# Minibinder mutations against a bacterial PaaI family thioesterase

Target, a bacterial PaaI family thioesterase: MDTSPAPPLLNPFADLIGLRFSECVQGESVCHLALTPALLNPYGVAHGAVLYALADTGMGKALVSLLDAGQRCATIEIKISYFRPMTAGEVRCEAKVVHKGGRVAFLEATLYQGQEAAGQATGTFAIFAARPGR

Starting binder: SEEEEAEERFFDELEDLLDEAKRLKKKNLPPEEARRLFRKLRRKIRKLFAANPEFSALFKEFDPFLASFDDIIKFAEFVREYREERRR

This is the structural model for those sequences.
């Protein structure tokens, strides 16, 4: 007999790369990812797209924490800079809403290993009403 | 039976705790205070499950995913559905 509950928080892309959140409240979020060999580029360092995913997903969740139930958001643009290679271990991304207007928000994120900053991002997000049935 | 009554009390207490997440979210608290109250609410949820180990498997599946008030609100919805299925 299968008594395991269905995961109510399923996110297929986050599950695929092992991205998880430890906190997301009131315009701030913290997410994590363990670097596995599958997430490295051919030179053995964390793939830039994976690190982008932490920043994009982290920023999006931080913004959603400030939205009403009938609102959604979408990324307009993210600029990300990578300060140093990461080859193993856990990456932490801390994101926060810097400014929220009615239709556009500005966010920041910093990527860490331990106490060391390894990358930084800024992002612009659109805010819009969720349409019924969509 | 007394076992059925204890189970009902557990789920009543759990739903009350989980419903607190919606109330806290509506307050639009400053980030530091919101984080503090979120952590406090998570500790209360953990304590409730620790006192009722027969439900520990249910909690182990969800605890890693309860990172926000919204996650707790979604868990509350799941708990209500889970509880209804058990009464059938």
């Amino acid at each position: 007999m299968d008594t395991s509950p269905a995961p109510p928080l399923l996110n297929p892309f986050a599950d695929l790369i092992g991205l998880r959140f430890s906190e997301c409240v009131q315009g701030e979020s913290v997410c994590h990812l363990a670097l596995t060999p599958a997430l490295l580029n051919p030179y053995g360092v964390a793939h830039g797209a994976v690190l982008y995913a932490l920043a994009d997903t982290g920023m999006g969740k931080a913004l959603v924490s400030l939205l009403d139930a009938g609102q959604r958001c979408a990324t307009i643009e993210i600029k990300i800079s990578y300060f140093r290679p990461m080859t193993a271990g856990e990456v932490r991304c801390e994101a926060k809403v810097v400014h929220k207007g009615g239709r556009v928000a500005f966010l920041e994120a910093t990527l860490y290993q331990g106490q060391e900053a390894a990358g930084q991002a800024t992002g612009t997000f659109a805010i819009f009403a969720a349409r019924p049935g969509r | 039976s007394e076992e059925e009554e204890a189970e009902e009390r557990f789920f009543d207490e759990l739903e009350d705790l989980l419903d607190e997440a919606k109330r806290l979210k509506k307050k639009n608290l400053p980030p530091e205070e919101a984080r503090r109250l979120f952590r406090k609410l998570r500790r209360k949820i953990r304590k409730l499950f620790a006192a009722n180990p027969e439900f520990s498997a249910l909690f182990k599946e969800f605890d890693p995913f309860l990172a926000s008030f919204d996650d707790i609100i979604k868990f509350a919805e799941f708990v209500r559905e889970y509880r209804e299925e058990r009464r059938r």

All structures here were computed, and every statement about binding was inferred from them rather than measured.

Design 1. Tyrosine in place of Leu58, in the binder's third helix, was predicted to leave binding about the same. The model could not place the binder reliably on the target with either residue, so there were no contacts to interpret. The starting sequence remained the working design.

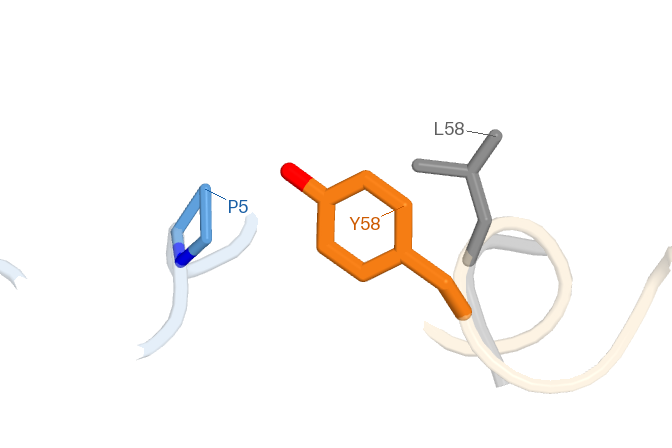
Tyrosine in place of binder Leu58 near target Pro5, with the old side chain gray, the new one orange and the target blue. In every panel, a dashed line is a polar contact in that particular model; the text follows the consensus of the predictions, so the two can differ.

Design 2. Asparagine in place of Pro30 in a loop, valine in place of Ala34 in the second helix and glycine in place of Phe78 in the fourth together made the binder less likely to bind, by the model. Its position was still uncertain, and the decline could not be traced to any one mutation. None was kept.

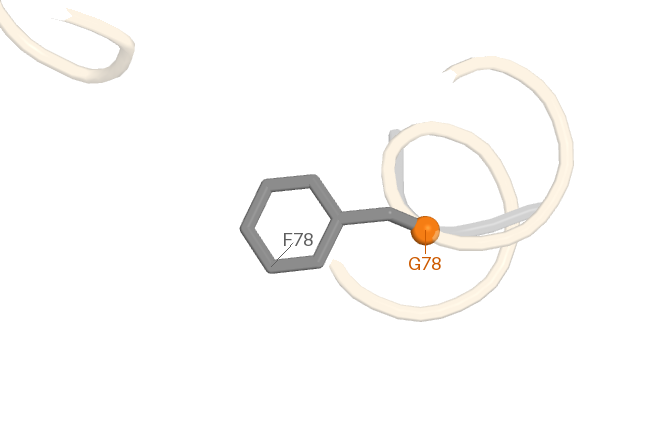
Glycine in place of binder Phe78, with the old binder overlaid on the new pose and no target residue near enough to draw.

Design 3. Phenylalanine in place of Asp71, in the fourth helix, was expected to reduce affinity. It exchanged a small acidic side chain for an aromatic ring, but without a dependable pose before or after, contacts offered no explanation. Asp71 stayed.

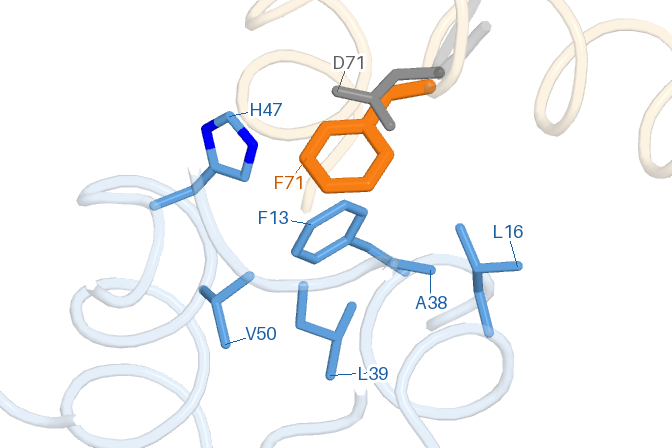
Phenylalanine in place of binder Asp71, with the old binder overlaid on the new pose, near target Phe13, Leu16, Ala38, Leu39, His47 and Val50.

Design 4. With glutamine in place of Glu61, in the third helix, the modelled interaction got stronger. The mutation removed a negative charge while keeping nearly the same shape. Gln61 made no consistent contact with the target, so the reason for the gain was unclear. This became the working design.

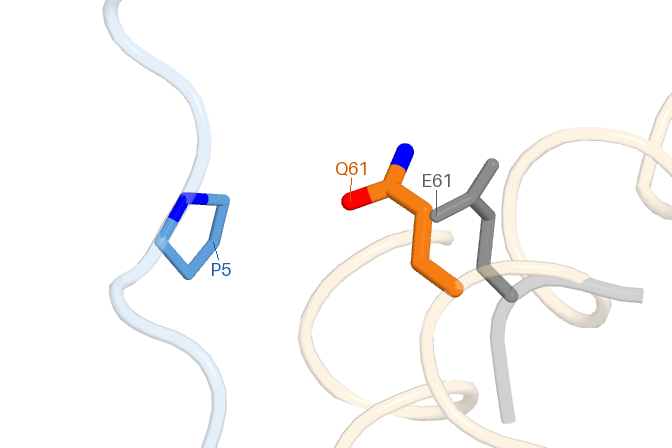
Glutamine in place of binder Glu61, shown with target Pro5.

Design 5. Lysine in place of Phe65, also in the third helix, was predicted to strengthen binding greatly. The phenylalanine had rested against target Leu9 and Arg20. The lysine still lay against Leu9 and formed a salt bridge with target Asp15, which suggested that this spot suited a hydrocarbon stem with a positive tip. Elsewhere, binder Lys25 gained a hydrogen bond to the backbone of target Val64, and binder Phe62 met Leu9. The mutation was carried forward.

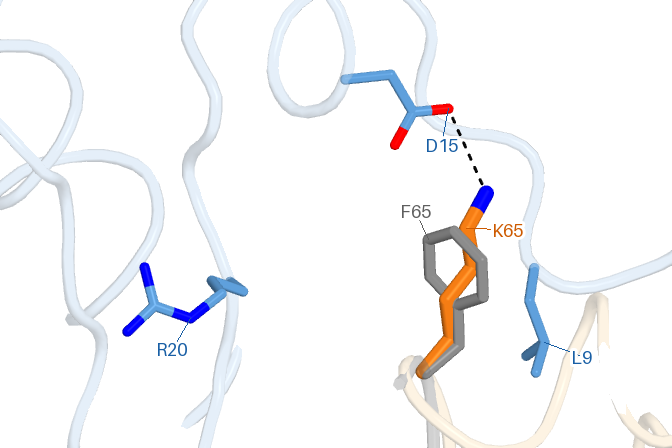
Lysine in place of binder Phe65, with target Leu9, Asp15 and Arg20.

Design 6. Glutamine in place of Lys25, in the first helix, weakened the modelled interaction. The lysine had donated hydrogen bonds to the backbone of target Val64 and Leu67, whereas glutamine made no lasting contact. The shorter, neutral side chain probably could not reach or attract those carbonyl oxygens as well. Lys25 was retained.

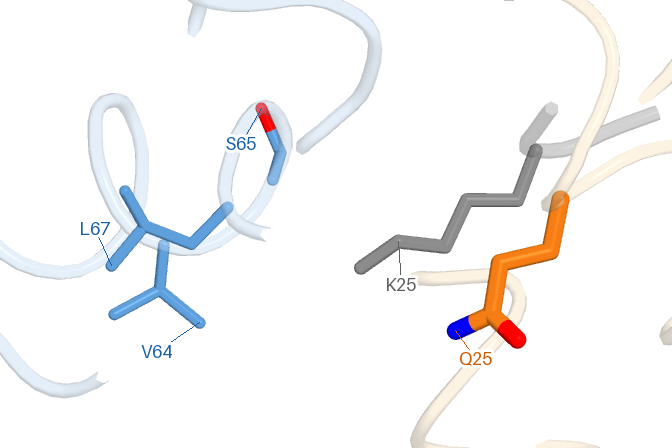
Glutamine in place of binder Lys25, with target Val64, Ser65 and Leu67.

Design 7. Tryptophan in place of Phe78 made little difference to expected affinity. Phenylalanine had covered the target's N-terminal loop from Pro5 through Pro8. The larger ring touched Pro5 and Pro8 but not Ala6 or Pro7, and binder Lys25 lost its bond to target Val64. Either aromatic ring seemed acceptable against these prolines, and the working design was unchanged.

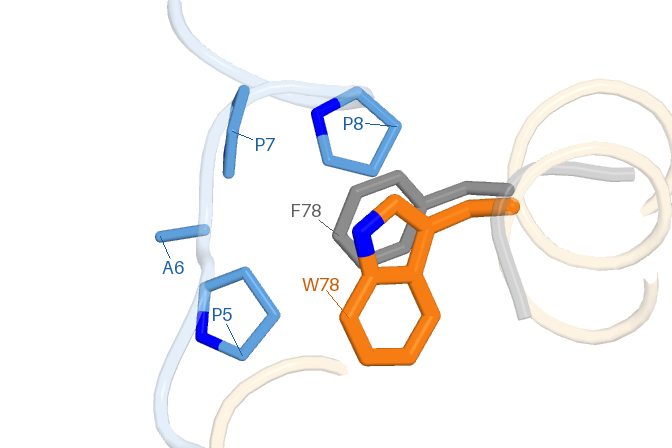
Tryptophan in place of binder Phe78, beside target Pro5, Ala6, Pro7 and Pro8.

Design 8. Tryptophan in place of Phe62, in the third helix, was predicted to weaken binding. Phenylalanine had sat against target Pro7, Pro8 and Leu9, and tryptophan kept only the prolines. Binder Lys65 and Asp71 also lost touch with Leu9, as did Phe78 with Pro8. The extra bulk may have displaced the target's loop from its neighbors on the binder. The mutation was dropped.

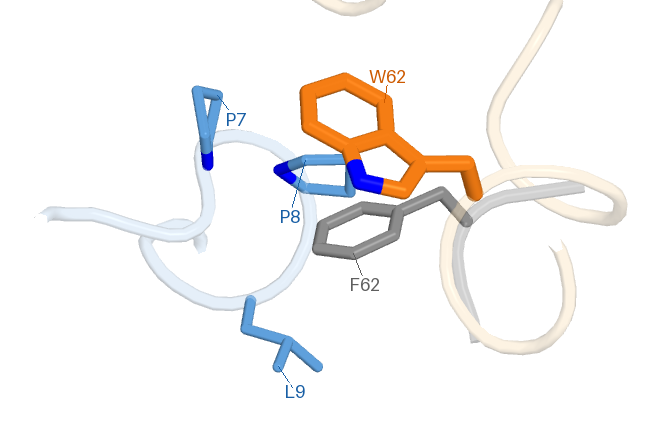
Tryptophan in place of binder Phe62, beside target Pro7, Pro8 and Leu9.

Design 9. With valine in place of Pro31, in the second helix, the binder was more likely to bind, by the model. Proline had contacted target Gln26 and Glu28, while valine contacted only Glu28, so the contacts did not account for the improvement. Releasing proline's backbone constraint was one possible cause. Val31 joined the working design.

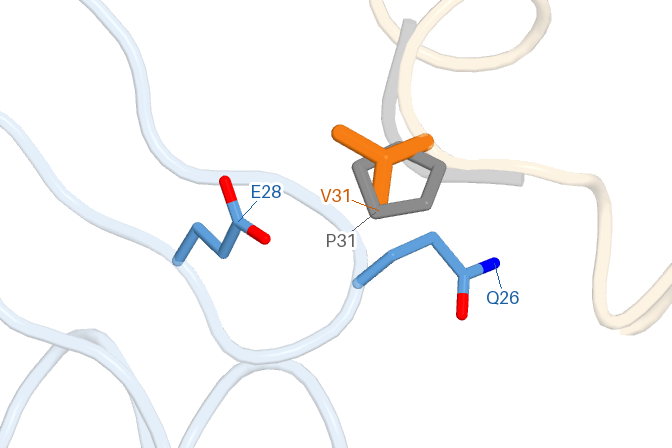
Valine in place of binder Pro31, with target Gln26 and Glu28.

Design 10. Lysine in place of Arg35 in the second helix, glycine in place of Ser68 in the loop before the fourth, and tryptophan in place of Phe78 were together expected to enhance affinity. Lys35 preserved arginine's contact with target Val25 and salt bridge with target Glu28, and also lay along Glu28. Ser68 had leaned on target Cys24, whereas glycine only grazed Cys24 and Val25. Trp78 covered target Pro5, Pro7 and Pro8 and hydrogen bonded to the Ala6 backbone, which phenylalanine's ring cannot do. Binder Ala67 gained contact with target Glu23, although binder Ala34 left Val25 and binder Glu32 came near the like charge of Glu28. No single mutation could be credited, and tryptophan alone had been neutral in design 7. All three were kept.

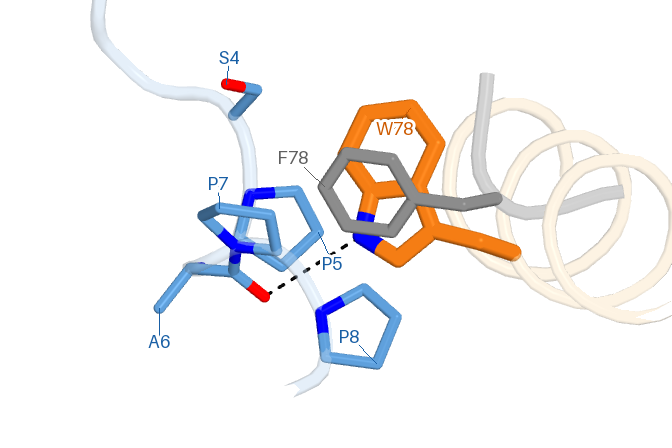
Tryptophan in place of binder Phe78, alongside target Ser4 through Pro8.

Design 11. Tyrosine in place of Asp71 was expected to reduce affinity sharply. The aspartate had formed a salt bridge with target Lys61, and with tyrosine the model no longer settled on a reliable pose. Losing the charge pair, adding a bulky ring, or both could have been responsible. Phenylalanine had also fared poorly here in design 3. Asp71 was retained.

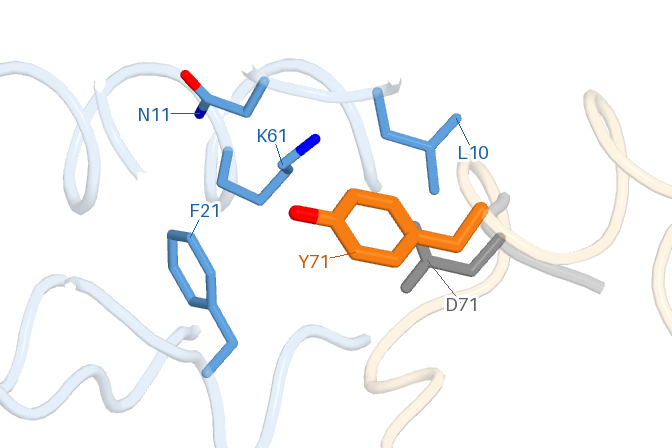
Tyrosine in place of binder Asp71, with target Leu10, Asn11, Phe21 and Lys61.

Design 12. Serine in place of Asn28, tyrosine in place of Lys65 and glutamate in place of Ala67 made the modelled interaction much weaker. In the loop after the first helix, Ser28 lost asparagine's hydrogen bond to target Gln26. Tyr65 touched target Leu9 as well as Leu10, but traded the salt bridge with Asp15 for a hydrogen bond. Glu67 kept its backbone bond to target Cys24 and its contact with Phe21, while shifting from Glu23 to Ser22. Binder Lys25 also let go of target Val64, and other contacts rearranged. Design 5 made the lost lysine a plausible cause, though it was not isolated here. The set was discarded.

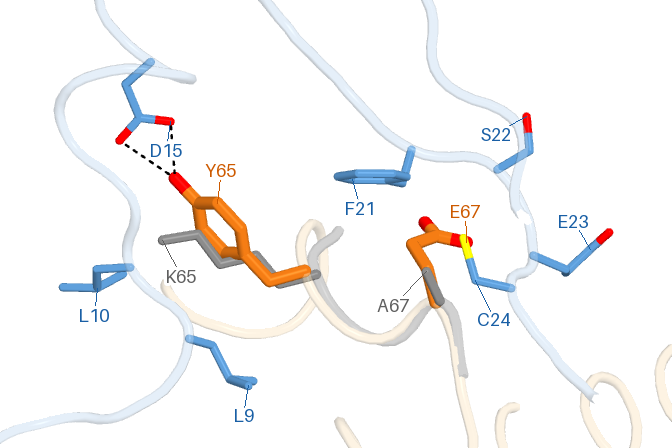
Glutamate in place of binder Ala67 and tyrosine in place of Lys65, with target Leu9, Leu10, Asp15 and Phe21 through Cys24.

Design 13. Asparagine in place of Ala34 was predicted to weaken binding markedly. Alanine had rested against target Gln26. Asparagine added a hydrogen bond to it and touched target Val25, and binder Lys35 reached target Glu23. Farther away, however, binder Lys25 lost its bond to target Val64 and binder Phe62 left target Pro7. The larger side chain may have shifted the binder as a whole. Ala34 stayed.

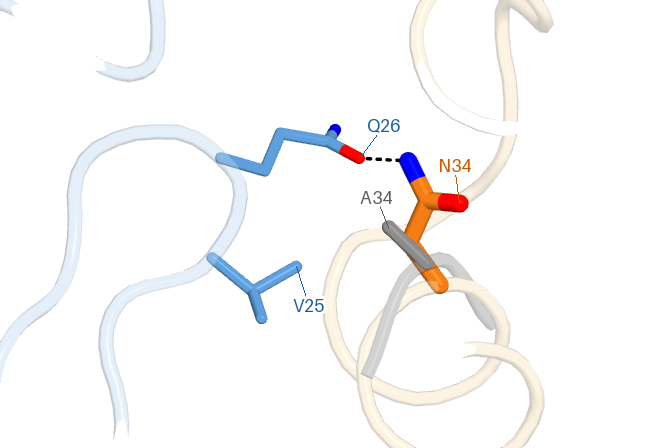
Asparagine in place of binder Ala34, with target Val25 and Gln26.

Design 14. Lysine in place of Phe38, in the second helix, lowered the modelled likelihood of binding. The ring had lain across target Glu23 and Val25 on a strand. Lysine kept the Val25 contact and formed a salt bridge with Glu23, but among several nearby shifts, binder Arg42 lost its hydrogen bond to the backbone of target Ser22. An exposed charge pair apparently did not make up for the broad nonpolar face. The mutation was not adopted.

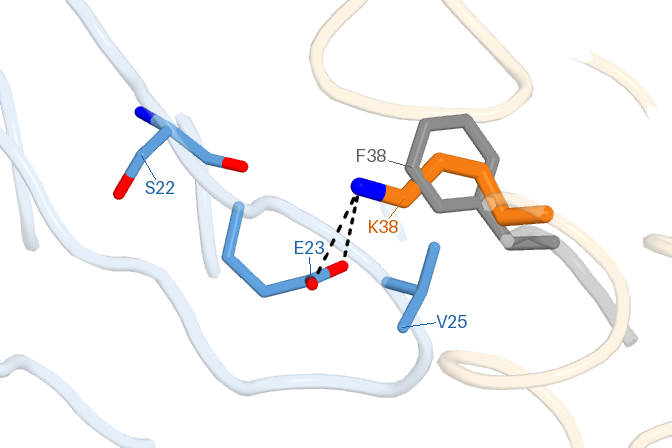
Lysine in place of binder Phe38, with target Ser22, Glu23 and Val25.

Design 15. With arginine in place of Ala34, expected affinity fell steeply. Arginine kept alanine's contact with target Gln26 and hydrogen bonded to it, but binder Val31, Glu32 and Lys35 all drew back from target Glu28. Together with design 13, this suggested that a small side chain let the helix sit close, and that an extra hydrogen bond did not repay the added bulk. Ala34 was again kept.

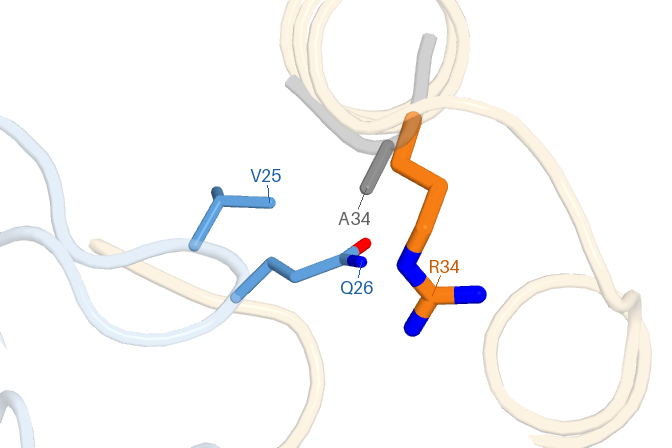
Arginine in place of binder Ala34, with target Val25 and Gln26.

Design 16. Lysine in place of Asn28, glutamate in place of Asp63 and serine in place of Ala67 left the modelled interaction about as strong as before. Lys28 exchanged the hydrogen bond to target Gln26 for a salt bridge with target Asp68. Position 63, in the third helix, had no persistent contact with either acid. Ser67 reproduced alanine's contacts with target Phe21 and Glu23 and its backbone bond to Cys24. Each mutation may have been tolerated, or their effects may have cancelled. None was carried forward.

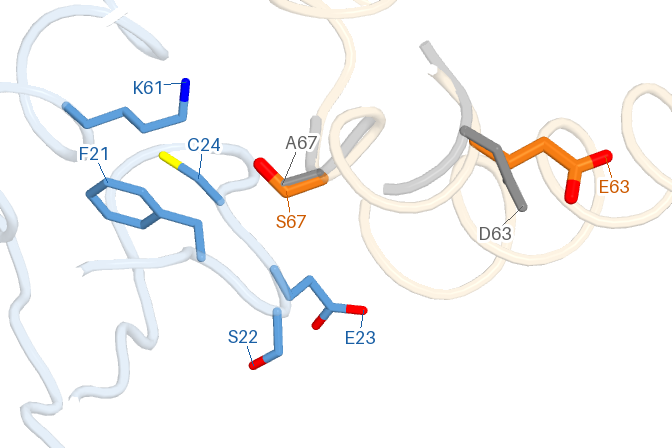
Serine in place of binder Ala67 and glutamate in place of Asp63, with target Phe21 through Cys24 and Lys61.

Design 17. Tryptophan in place of Ala67, in the loop between the third and fourth helices, was predicted to weaken binding. It kept the backbone bond to target Cys24, added a hydrogen bond to the Phe21 backbone, and touched target Lys61 instead of Glu23. Meanwhile, binder Lys65 lost its salt bridge with target Asp15. The large ring probably disturbed that neighboring pair, and Ala67 remained.

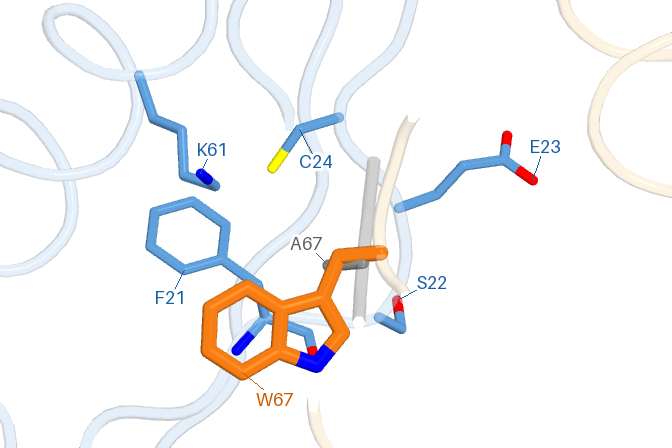
Tryptophan in place of binder Ala67, with target Phe21 through Cys24 and Lys61.

Design 18. Arginine in place of Glu7, in the first helix, had no clear effect on predicted binding. Neither residue engaged the target consistently, which probably explained why reversing the charge mattered so little. Binder Phe62 picked up contact with target Leu9, but the working design stayed as it was.

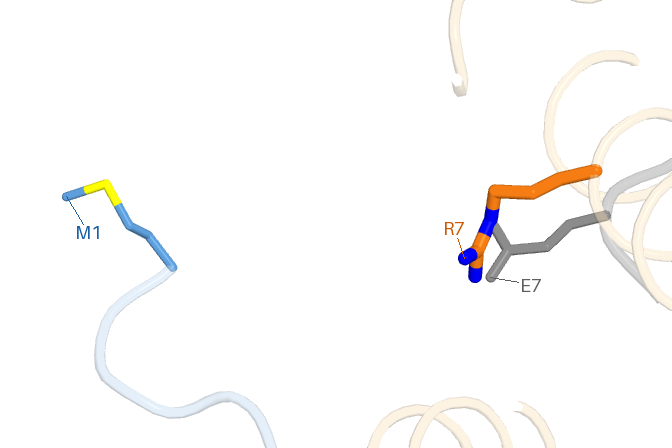
Arginine in place of binder Glu7, shown with target Met1.

Design 19. Valine in place of Lys25, isoleucine in place of Gln61 and valine in place of Trp78 made the binder far less likely to bind, by the model. Binder Val25 could not replace lysine's hydrogen bonds to target Val64 and Leu67. Gln61 had by now been touching target Pro7, and isoleucine touched Pro8 instead. Val78 reached only target Pro5, giving up Pro7, Pro8 and the bond to Ala6. The loss at position 25 echoed design 6, but the decline could not be apportioned. The mutations were not kept.

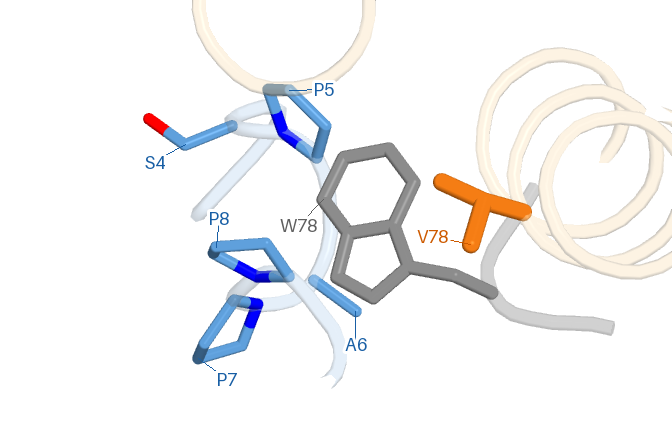
Valine in place of binder Trp78, alongside target Ser4 through Pro8.

The best binder overall was design 10, which had a confidently modelled interface and was expected to bind far more strongly than the starting sequence. It carried Val31, Lys35, Gln61, Lys65, Gly68 and Trp78.

Final binder: SEEEEAEERFFDELEDLLDEAKRLKKKNLPVEEAKRLFRKLRRKIRKLFAANPEFSALFKQFDPKLAGFDDIIKFAEWVREYREERRR

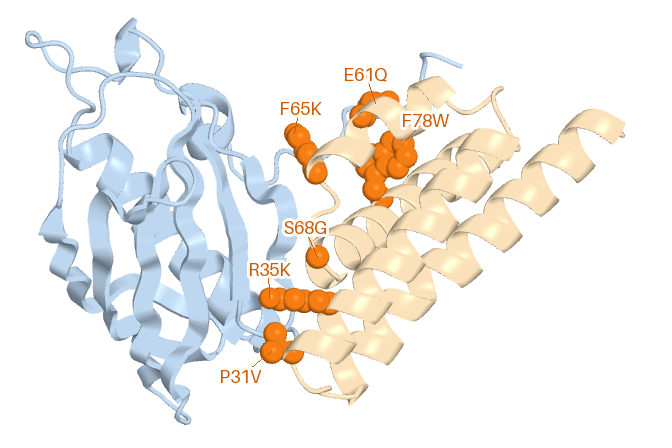
The final complex, with the target pale blue, the binder pale orange and the side chains that differ from the start as orange spheres.

Against this target, the predictions favored aromatic rings over the proline-rich N-terminal loop: phenylalanine at binder position 62, phenylalanine or tryptophan at 78, and Tyr82 beside target Ser4 and Pro5. They also favored well-placed charges, with binder Lys65 paired to target Asp15, binder Asp71 to target Lys61, and binder Lys25 reaching the backbone of target Val64 and Leu67.

Along target Phe21 through Glu28, the predictions favored a close fit, with small binder residues at 34 and 67, the latter bonded through its backbone to target Cys24, and Phe38 lying over Glu23 and Val25. Binder Lys35 and Arg39 met target Glu28 and Glu23, while binder Arg42 bonded to the Ser22 backbone. Valine at 31 and glutamine at 61 were preferred for reasons the contacts did not reveal.

The predictions disfavored larger polar residues at binder position 34, tryptophan at 62 or 67, aromatic rings at 65 or 71, and replacing Lys25 or Phe38. A new hydrogen bond or salt bridge did not improve predicted binding when it came with extra bulk or a lost ring that unsettled existing contacts.